Fitting a minibinder to a bacterial YlxR family protein

How do you hold on to a surface that is oily in some places and charged in others? This site on a bacterial YlxR family protein is mostly helical, with alanines, a phenylalanine and a methionine lying among glutamates, lysines and arginines. A binder has to cover the nonpolar patches without burying a charge that has no partner. Nothing here was measured in a laboratory: all structures and effects on binding are model predictions.

The target sequence is: MTEQGTHTKRQRTCISCGVTTDKATLMRIVRTPKGTPEFDAGGRAAGRGAYVCSSECFAAAMKKKKLDRALKTTLDSDDYERIAACVASYEREVRE

The starting binder, 63 residues long, is: MSKLTDDDIEDIIIITIIITIIITKEIIKYNKGKNKGETKKIVEAVVKIAKEIRKAIIKAAKS

Co-folded model of the target and the binder:
Amino acid sequence: MTEQGTHTKRQRTCISCGVTTDKATLMRIVRTPKGTPEFDAGGRAAGRGAYVCSSECFAAAMKKKKLDRALKTTLDSDDYERIAACVASYEREVRE
Amino acid sequence: MSKLTDDDIEDIIIITIIITIIITKEIIKYNKGKNKGETKKIVEAVVKIAKEIRKAIIKAAKS
Repeated sequence: MTEQGTHTKRQRTCISCGVTTDKATLMRIVRTPKGTPEFDAGGRAAGRGAYVCSSECFAAAMKKKKLDRALKTTLDSDDYERIAACVASYEREVRE
Repeated sequence: MSKLTDDDIEDIIIITIIITIIITKEIIKYNKGKNKGETKKIVEAVVKIAKEIRKAIIKAAKS
């Protein structure tokens, strides 16, 4: 039995740049069970999730529709706007 | 130009969202450690204004 059973930090991959790192350093965007895409500041919201490193990675993912693919849903401009503001605010307030 | 393509409309929408990111980051930077309640209200207003501008652009493009 491997004694590495202590859980290491859970890692996730940024959908934009492909880096795999501790999920605590990434921002999570979720499709809730209701079907709405939302920014998940706490990282605990139910639903399918996608991760991005930064607001730059979020913008790149938006341009290439990677977020739509990752969440298996179509985001409209209101969805992107709402999430973009959350991403920008979180990046500045929490990580700086 | 008398009309915009669907690709042009999508590009405009993407640009407005990128501008929102930039403005929000600058607002947060400017208000670092100060008036957090006021900062949140300003960010919400920027988002609301951006949504209204985008809706107007889409309506004009579809006319």

The binder's first helix lays I17 against target M62 and Y80, and I21 against target F58 and A84. Its second helix approaches target E81. Every edit below is to the binder, and each mutant is compared with the working design, meaning the best one so far.

How would binding shift if the binder took on I21V+K25R+R54K? It would likely weaken greatly. In the starting design, I21 rests on target F58 and A84, K25 forms salt bridges with target E56 and E91 and a hydrogen bond with S55, and R54 pairs with target E81. The mutant cannot be placed reliably on the target. The edits preserve charge and polarity, so shape may matter, but we cannot tell which is responsible.

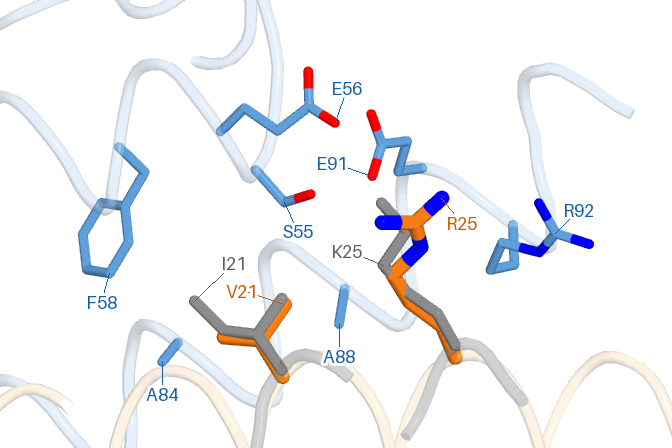
K25R and I21V near target S55, E56, F58, A84 and E91, with old side chains gray, new ones orange and target residues blue. Dashes in these pictures mark polar contacts in a single prediction; the description keeps to bonds found in a majority of the models.

Does E10L favour binding or disfavour it? The prediction is that it disfavours it. E10, on the first helix, makes a salt bridge with K65 in a target loop. Leucine cannot pair with that charge, which probably explains the loss, although the mutant's position is too uncertain to show its contacts.

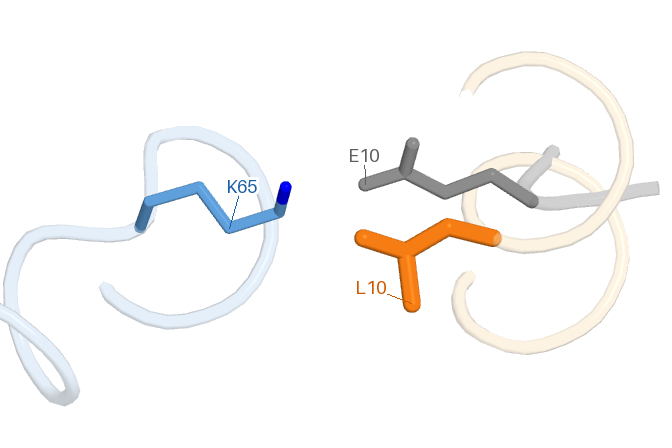
E10L beside target K65.

Would you expect I21L+K29I+K51Y to push affinity up or down? Far down, in the model. Besides reshaping the contact with target F58 and A84, this removes lysines that lean on target R92 and E81, respectively. No dependable arrangement of the complex emerges, and the blame cannot be divided from this mutant alone.

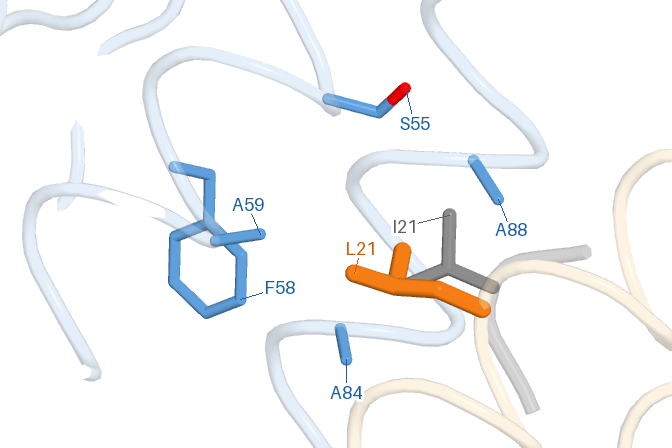
I21L near target F58, A59 and A84.

Does E10L+I18V+K51L give better predicted affinity than the working design has? No, much poorer, and its placement is again uncertain. The salt bridge to target K65 is removed, I18 is shortened where it grazes target A59, M62 and K63, and leucine replaces the lysine beside target E81. E10L is unfavourable alone, and the other edits evidently fail to rescue it.

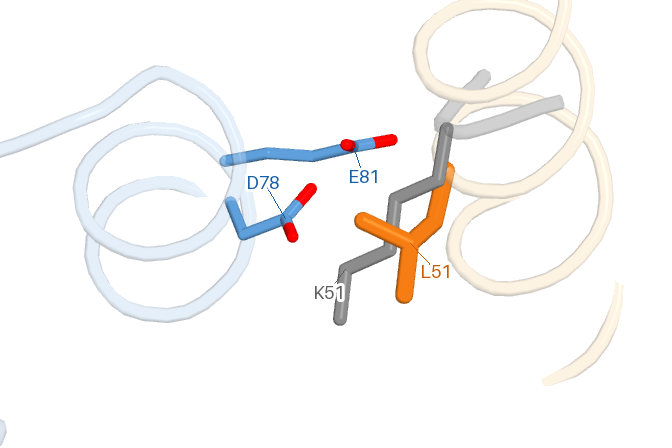
K51L near target D78 and E81.

With K25W+K29S+R54S, is the binder expected to become less sticky toward the target? Yes, far less. Tryptophan cannot reproduce the salt bridges from K25 to target E56 and E91, nor serine the one from R54 to target E81, and position 29 loses the long chain that met target R92. The model finds no convincing fit, plausibly because so much charge pairing goes at once.

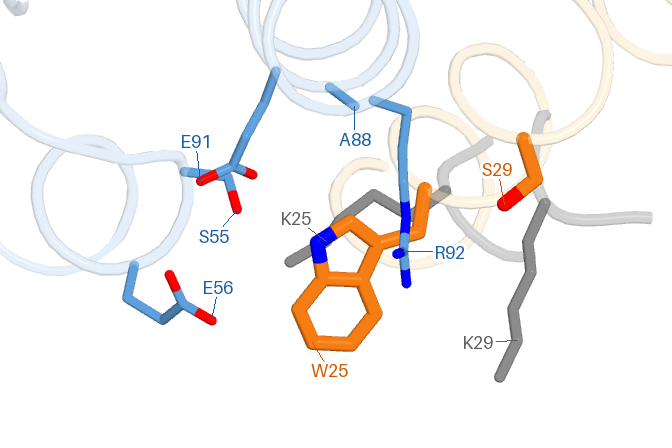
K25W and K29S laid onto the earlier design's pose, near target E56, E91 and R92.

For predicted binding, is T24V an upgrade or a downgrade? An upgrade. T24, on the first helix, lies against target A88, and valine keeps that contact while also reaching S89. The two side chains are nearly the same shape, but valine has a methyl in place of the hydroxyl, which probably suits the nonpolar alanine better. T24V enters the working design.

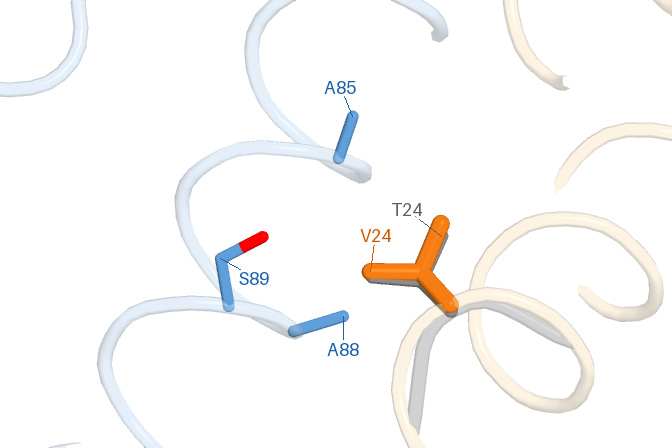
T24V beside target A85, A88 and S89.

What would happen to binding with V24N+K25L+K29E? It would likely weaken sharply. Asparagine puts a polar amide where valine covers target A88 and S89, leucine removes the charge that pairs with target E56 and E91, and glutamate reverses the charge beside target R92. The first two look chemically costly, but with no trustworthy complex and no single edit isolated, that remains an inference.

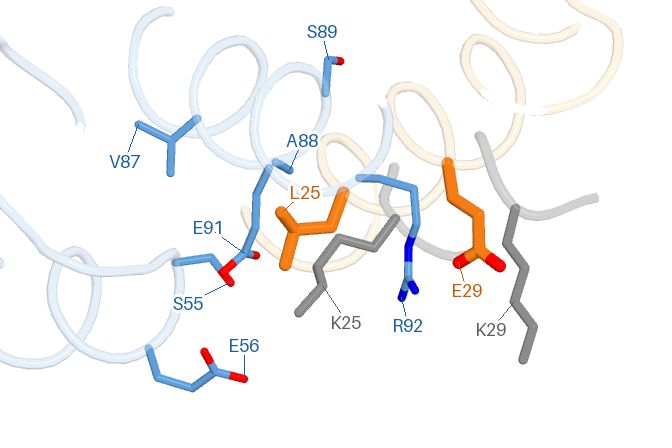
K25L and K29E laid onto the earlier design's pose, near target E56, E91 and R92.

Does V43I favour binding or disfavour it? Neither, the prediction suggests. This position on the second helix only brushes target S89, before and after. The added carbon seems to find nothing useful to cover, and V43 stays.

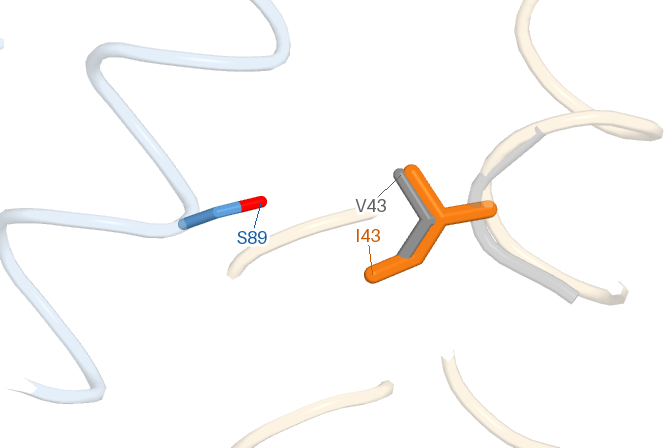
V43I near target S89.

In your opinion, does A50M move affinity up or down? Up, as computed. Both alanine and methionine sit at the edge of contact with target E81, so the contacts do not explain the gain. The longer chain might fill space at the rim of the interface or steady the binder's second helix. A50M is carried forward.

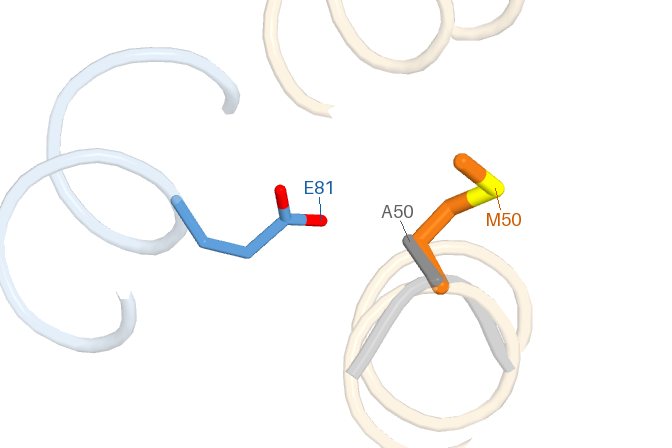
A50M near target E81.

Is K41R predicted to improve on the working design's affinity? No, the two are about equal. Neither side chain makes lasting contact with the target from this spot on the second helix, and the charge is unchanged. The working design keeps K41.

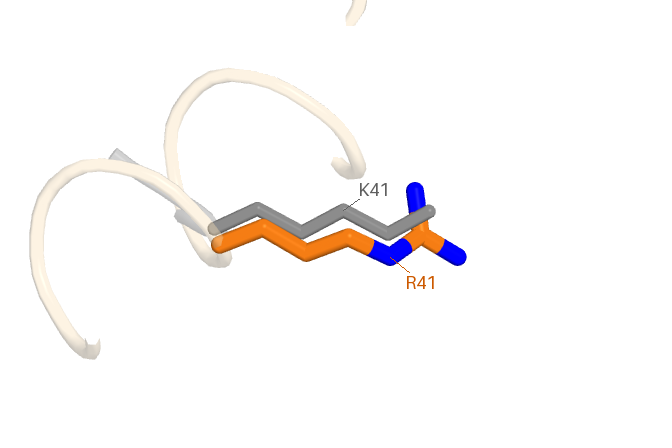
K41R, with no target residue close enough to be drawn.

Does I21Y+V24A+V47F make the binder less sticky? Yes, the model expects it to. Tyrosine keeps the contacts with target F58, A84 and A88, reaches V87 and hydrogen-bonds to S55. But alanine at 24 hardly meets target A88 and lets go of S89, while phenylalanine at 47 moves from target E81 to A85.

Elsewhere, binder I14 trades target K63 for Y80, I17 trades target M62 for S77, and T20 loses its hydrogen bond to target E81. The bulky rings may be nudging the binder out of its seat, a reminder that new contacts can cost old ones.

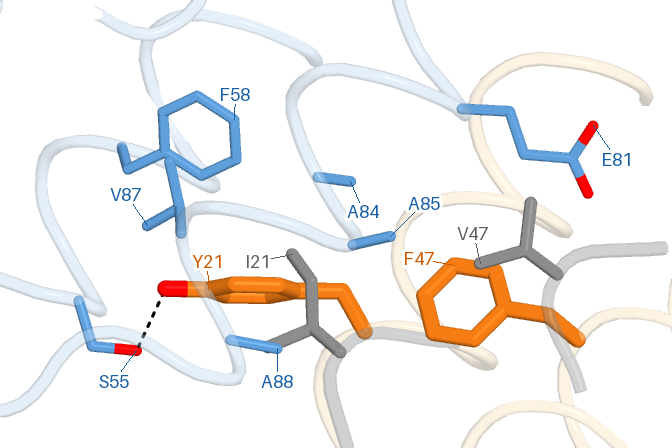
I21Y and V47F near target S55, F58, E81, A84 and A85.

Is I21L by itself an upgrade or a downgrade for binding? A large predicted downgrade. Leucine still meets target F58, A84 and A88, and adds S55, while binder K25 loses a backbone hydrogen bond with target R92. These small changes hardly explain so large a drop. Leucine branches one carbon farther out than isoleucine, and that shape may fit poorly here. It could also account for the earlier result with I21L+K29I+K51Y.

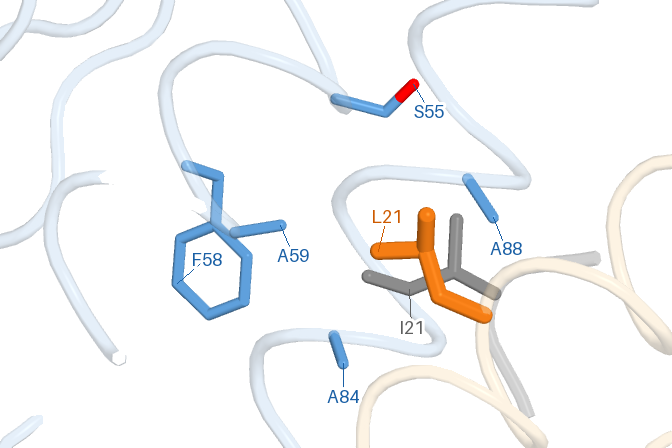
I21L among target S55, F58, A84 and A88.

How would binding respond to V24T+I28V+M50N? It would probably weaken a great deal. The edited positions keep their neighbours on the target: A88 and S89 for 24, then S89, R92 and E93 for 28, and faintly E81 for 50. Binder R54 gains a salt bridge to target D78, and I17 reaches target E81 as K51 leaves it. The contacts give little explanation, but polar side chains now replace both earlier nonpolar gains, which is a likely cause.

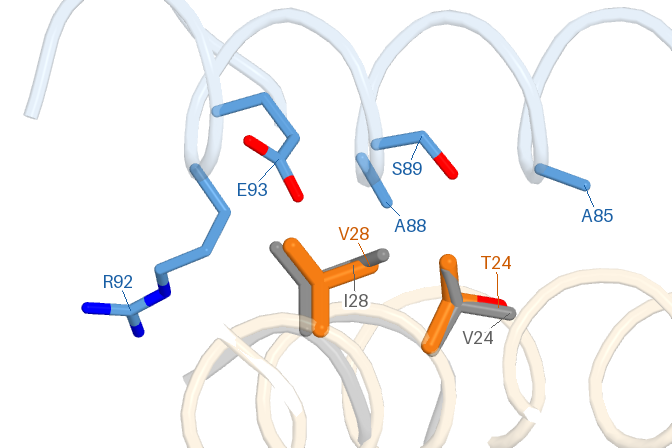
I28V and V24T near target A88, S89, R92 and E93.

Does T20K favour binding or disfavour it? It is predicted to disfavour it strongly. T20, on the first helix, nestles against target E81 and hydrogen-bonds to it. A lysine next to a glutamate sounds attractive, yet the mutant has no reliable placement. The space probably suits a short hydrogen-bonding side chain and cannot take a long charged one.

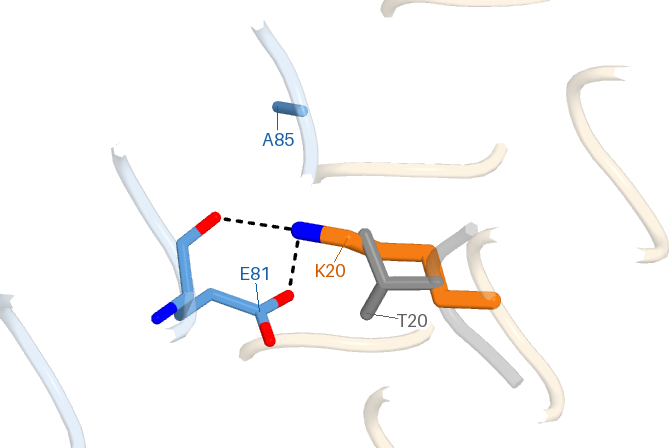
T20K beside target E81 and A85.

Which way do you think K29E+Y30R+K51P pushes affinity? Up, by the model's reckoning. K29 sits near the like charge of target R92, but E29 sits near the like charge of target E96, so one possible repulsion replaces another. Position 30 stays clear of the target. Proline at 51 gives up target E81 and only skims D78, while binder M50 settles against E81.

Binder K25 also loses its backbone hydrogen bond with target R92, so that bond seems dispensable. The contacts offer no clear cause for the gain, especially as proline usually strains a helix. All three edits join the working design, with none credited individually.

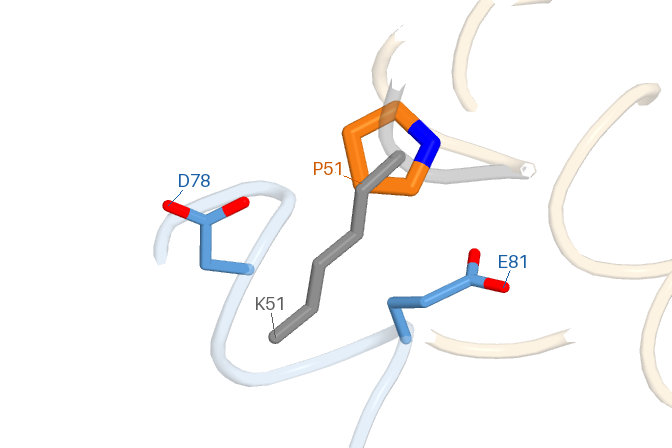
K51P near target D78 and E81.

Does I28Y+K32N+R54Q offer better computed affinity than the working design? No, far poorer. A large ring replaces the isoleucine lying against target S89, R92 and E93. Binder K32, in a loop just within reach of target R92 and E96, is shortened, and glutamine cannot keep R54's salt bridge to target E81. Crowding and lost charge pairing are both plausible, but the complex is too uncertain to decide between them.

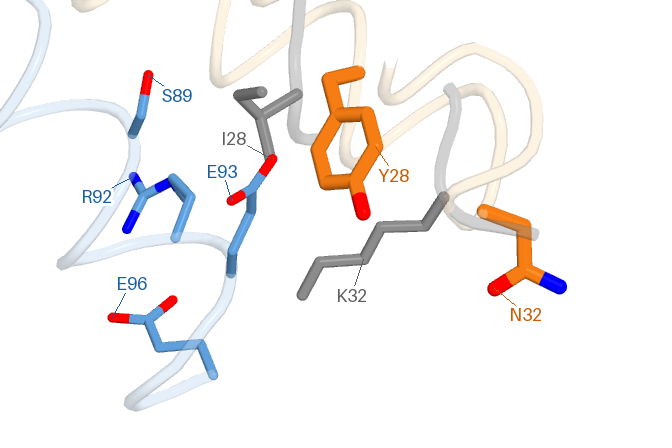
I28Y and K32N laid onto the earlier design's pose, near target S89, R92, E93 and E96.

With I21M+I28V+A45L, would the binder become less sticky? No, it is predicted to become stickier. Methionine keeps target F58 and A84 and extends to S55 and A88. Leucine reached those same residues, so any advantage may lie in how methionine's unbranched, flexible chain fits among them. Valine at 28 retains target S89, R92 and E93, position 45 remains away from the target, and binder I17 gains target E81. The edits are kept together, and their separate contributions are unknown.

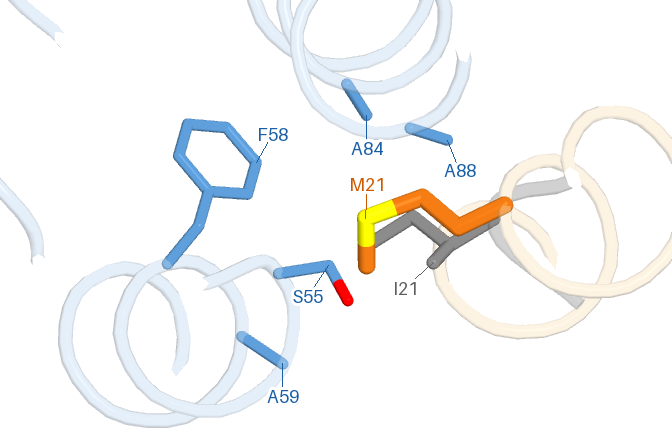
I21M among target S55, F58, A84 and A88.

That mutant is the best design overall. It carries I21M+T24V+I28V+K29E+Y30R+A45L+A50M+K51P, has a confidently modelled interface, and is predicted to bind far better than the start.

Its sequence is: MSKLTDDDIEDIIIITIIITMIIVKEIVERNKGKNKGETKKIVELVVKIMPEIRKAIIKAAKS

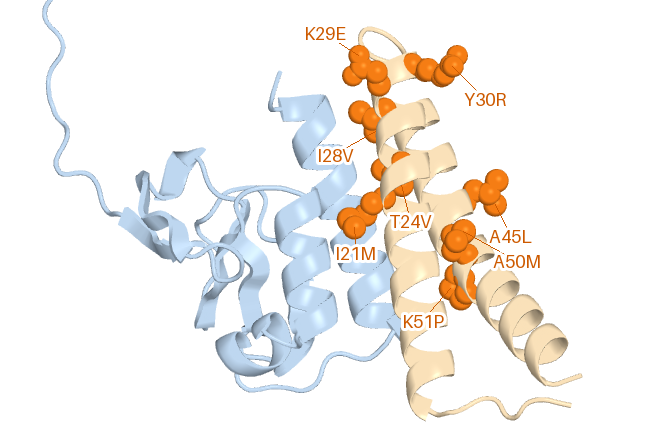
The final complex, with the target pale blue, the binder pale orange and side chains that differ from the start shown as orange spheres.

So what does this target want? The predictions favour a nonpolar stripe along the binder's first helix: isoleucines at 14 and 17 against target M62, methionine or isoleucine at 21 against target F58 and A84, valine at 24 over target A88, and valine or isoleucine at 28 beside target S89 and R92. On the second helix, they prefer methionine to alanine at 50.

Around that stripe, they favour closely matched polar partners: E10 for target K65, a short T20 and a positive R54 for target E81, and K25 for target S55, E56 and E91. The case for K25 and R54 is less direct, since they change only alongside other edits. The predictions discourage leucine at 10 or 21, lysine at 20 and polar side chains at 24, and more tentatively, large aromatic rings within the interface.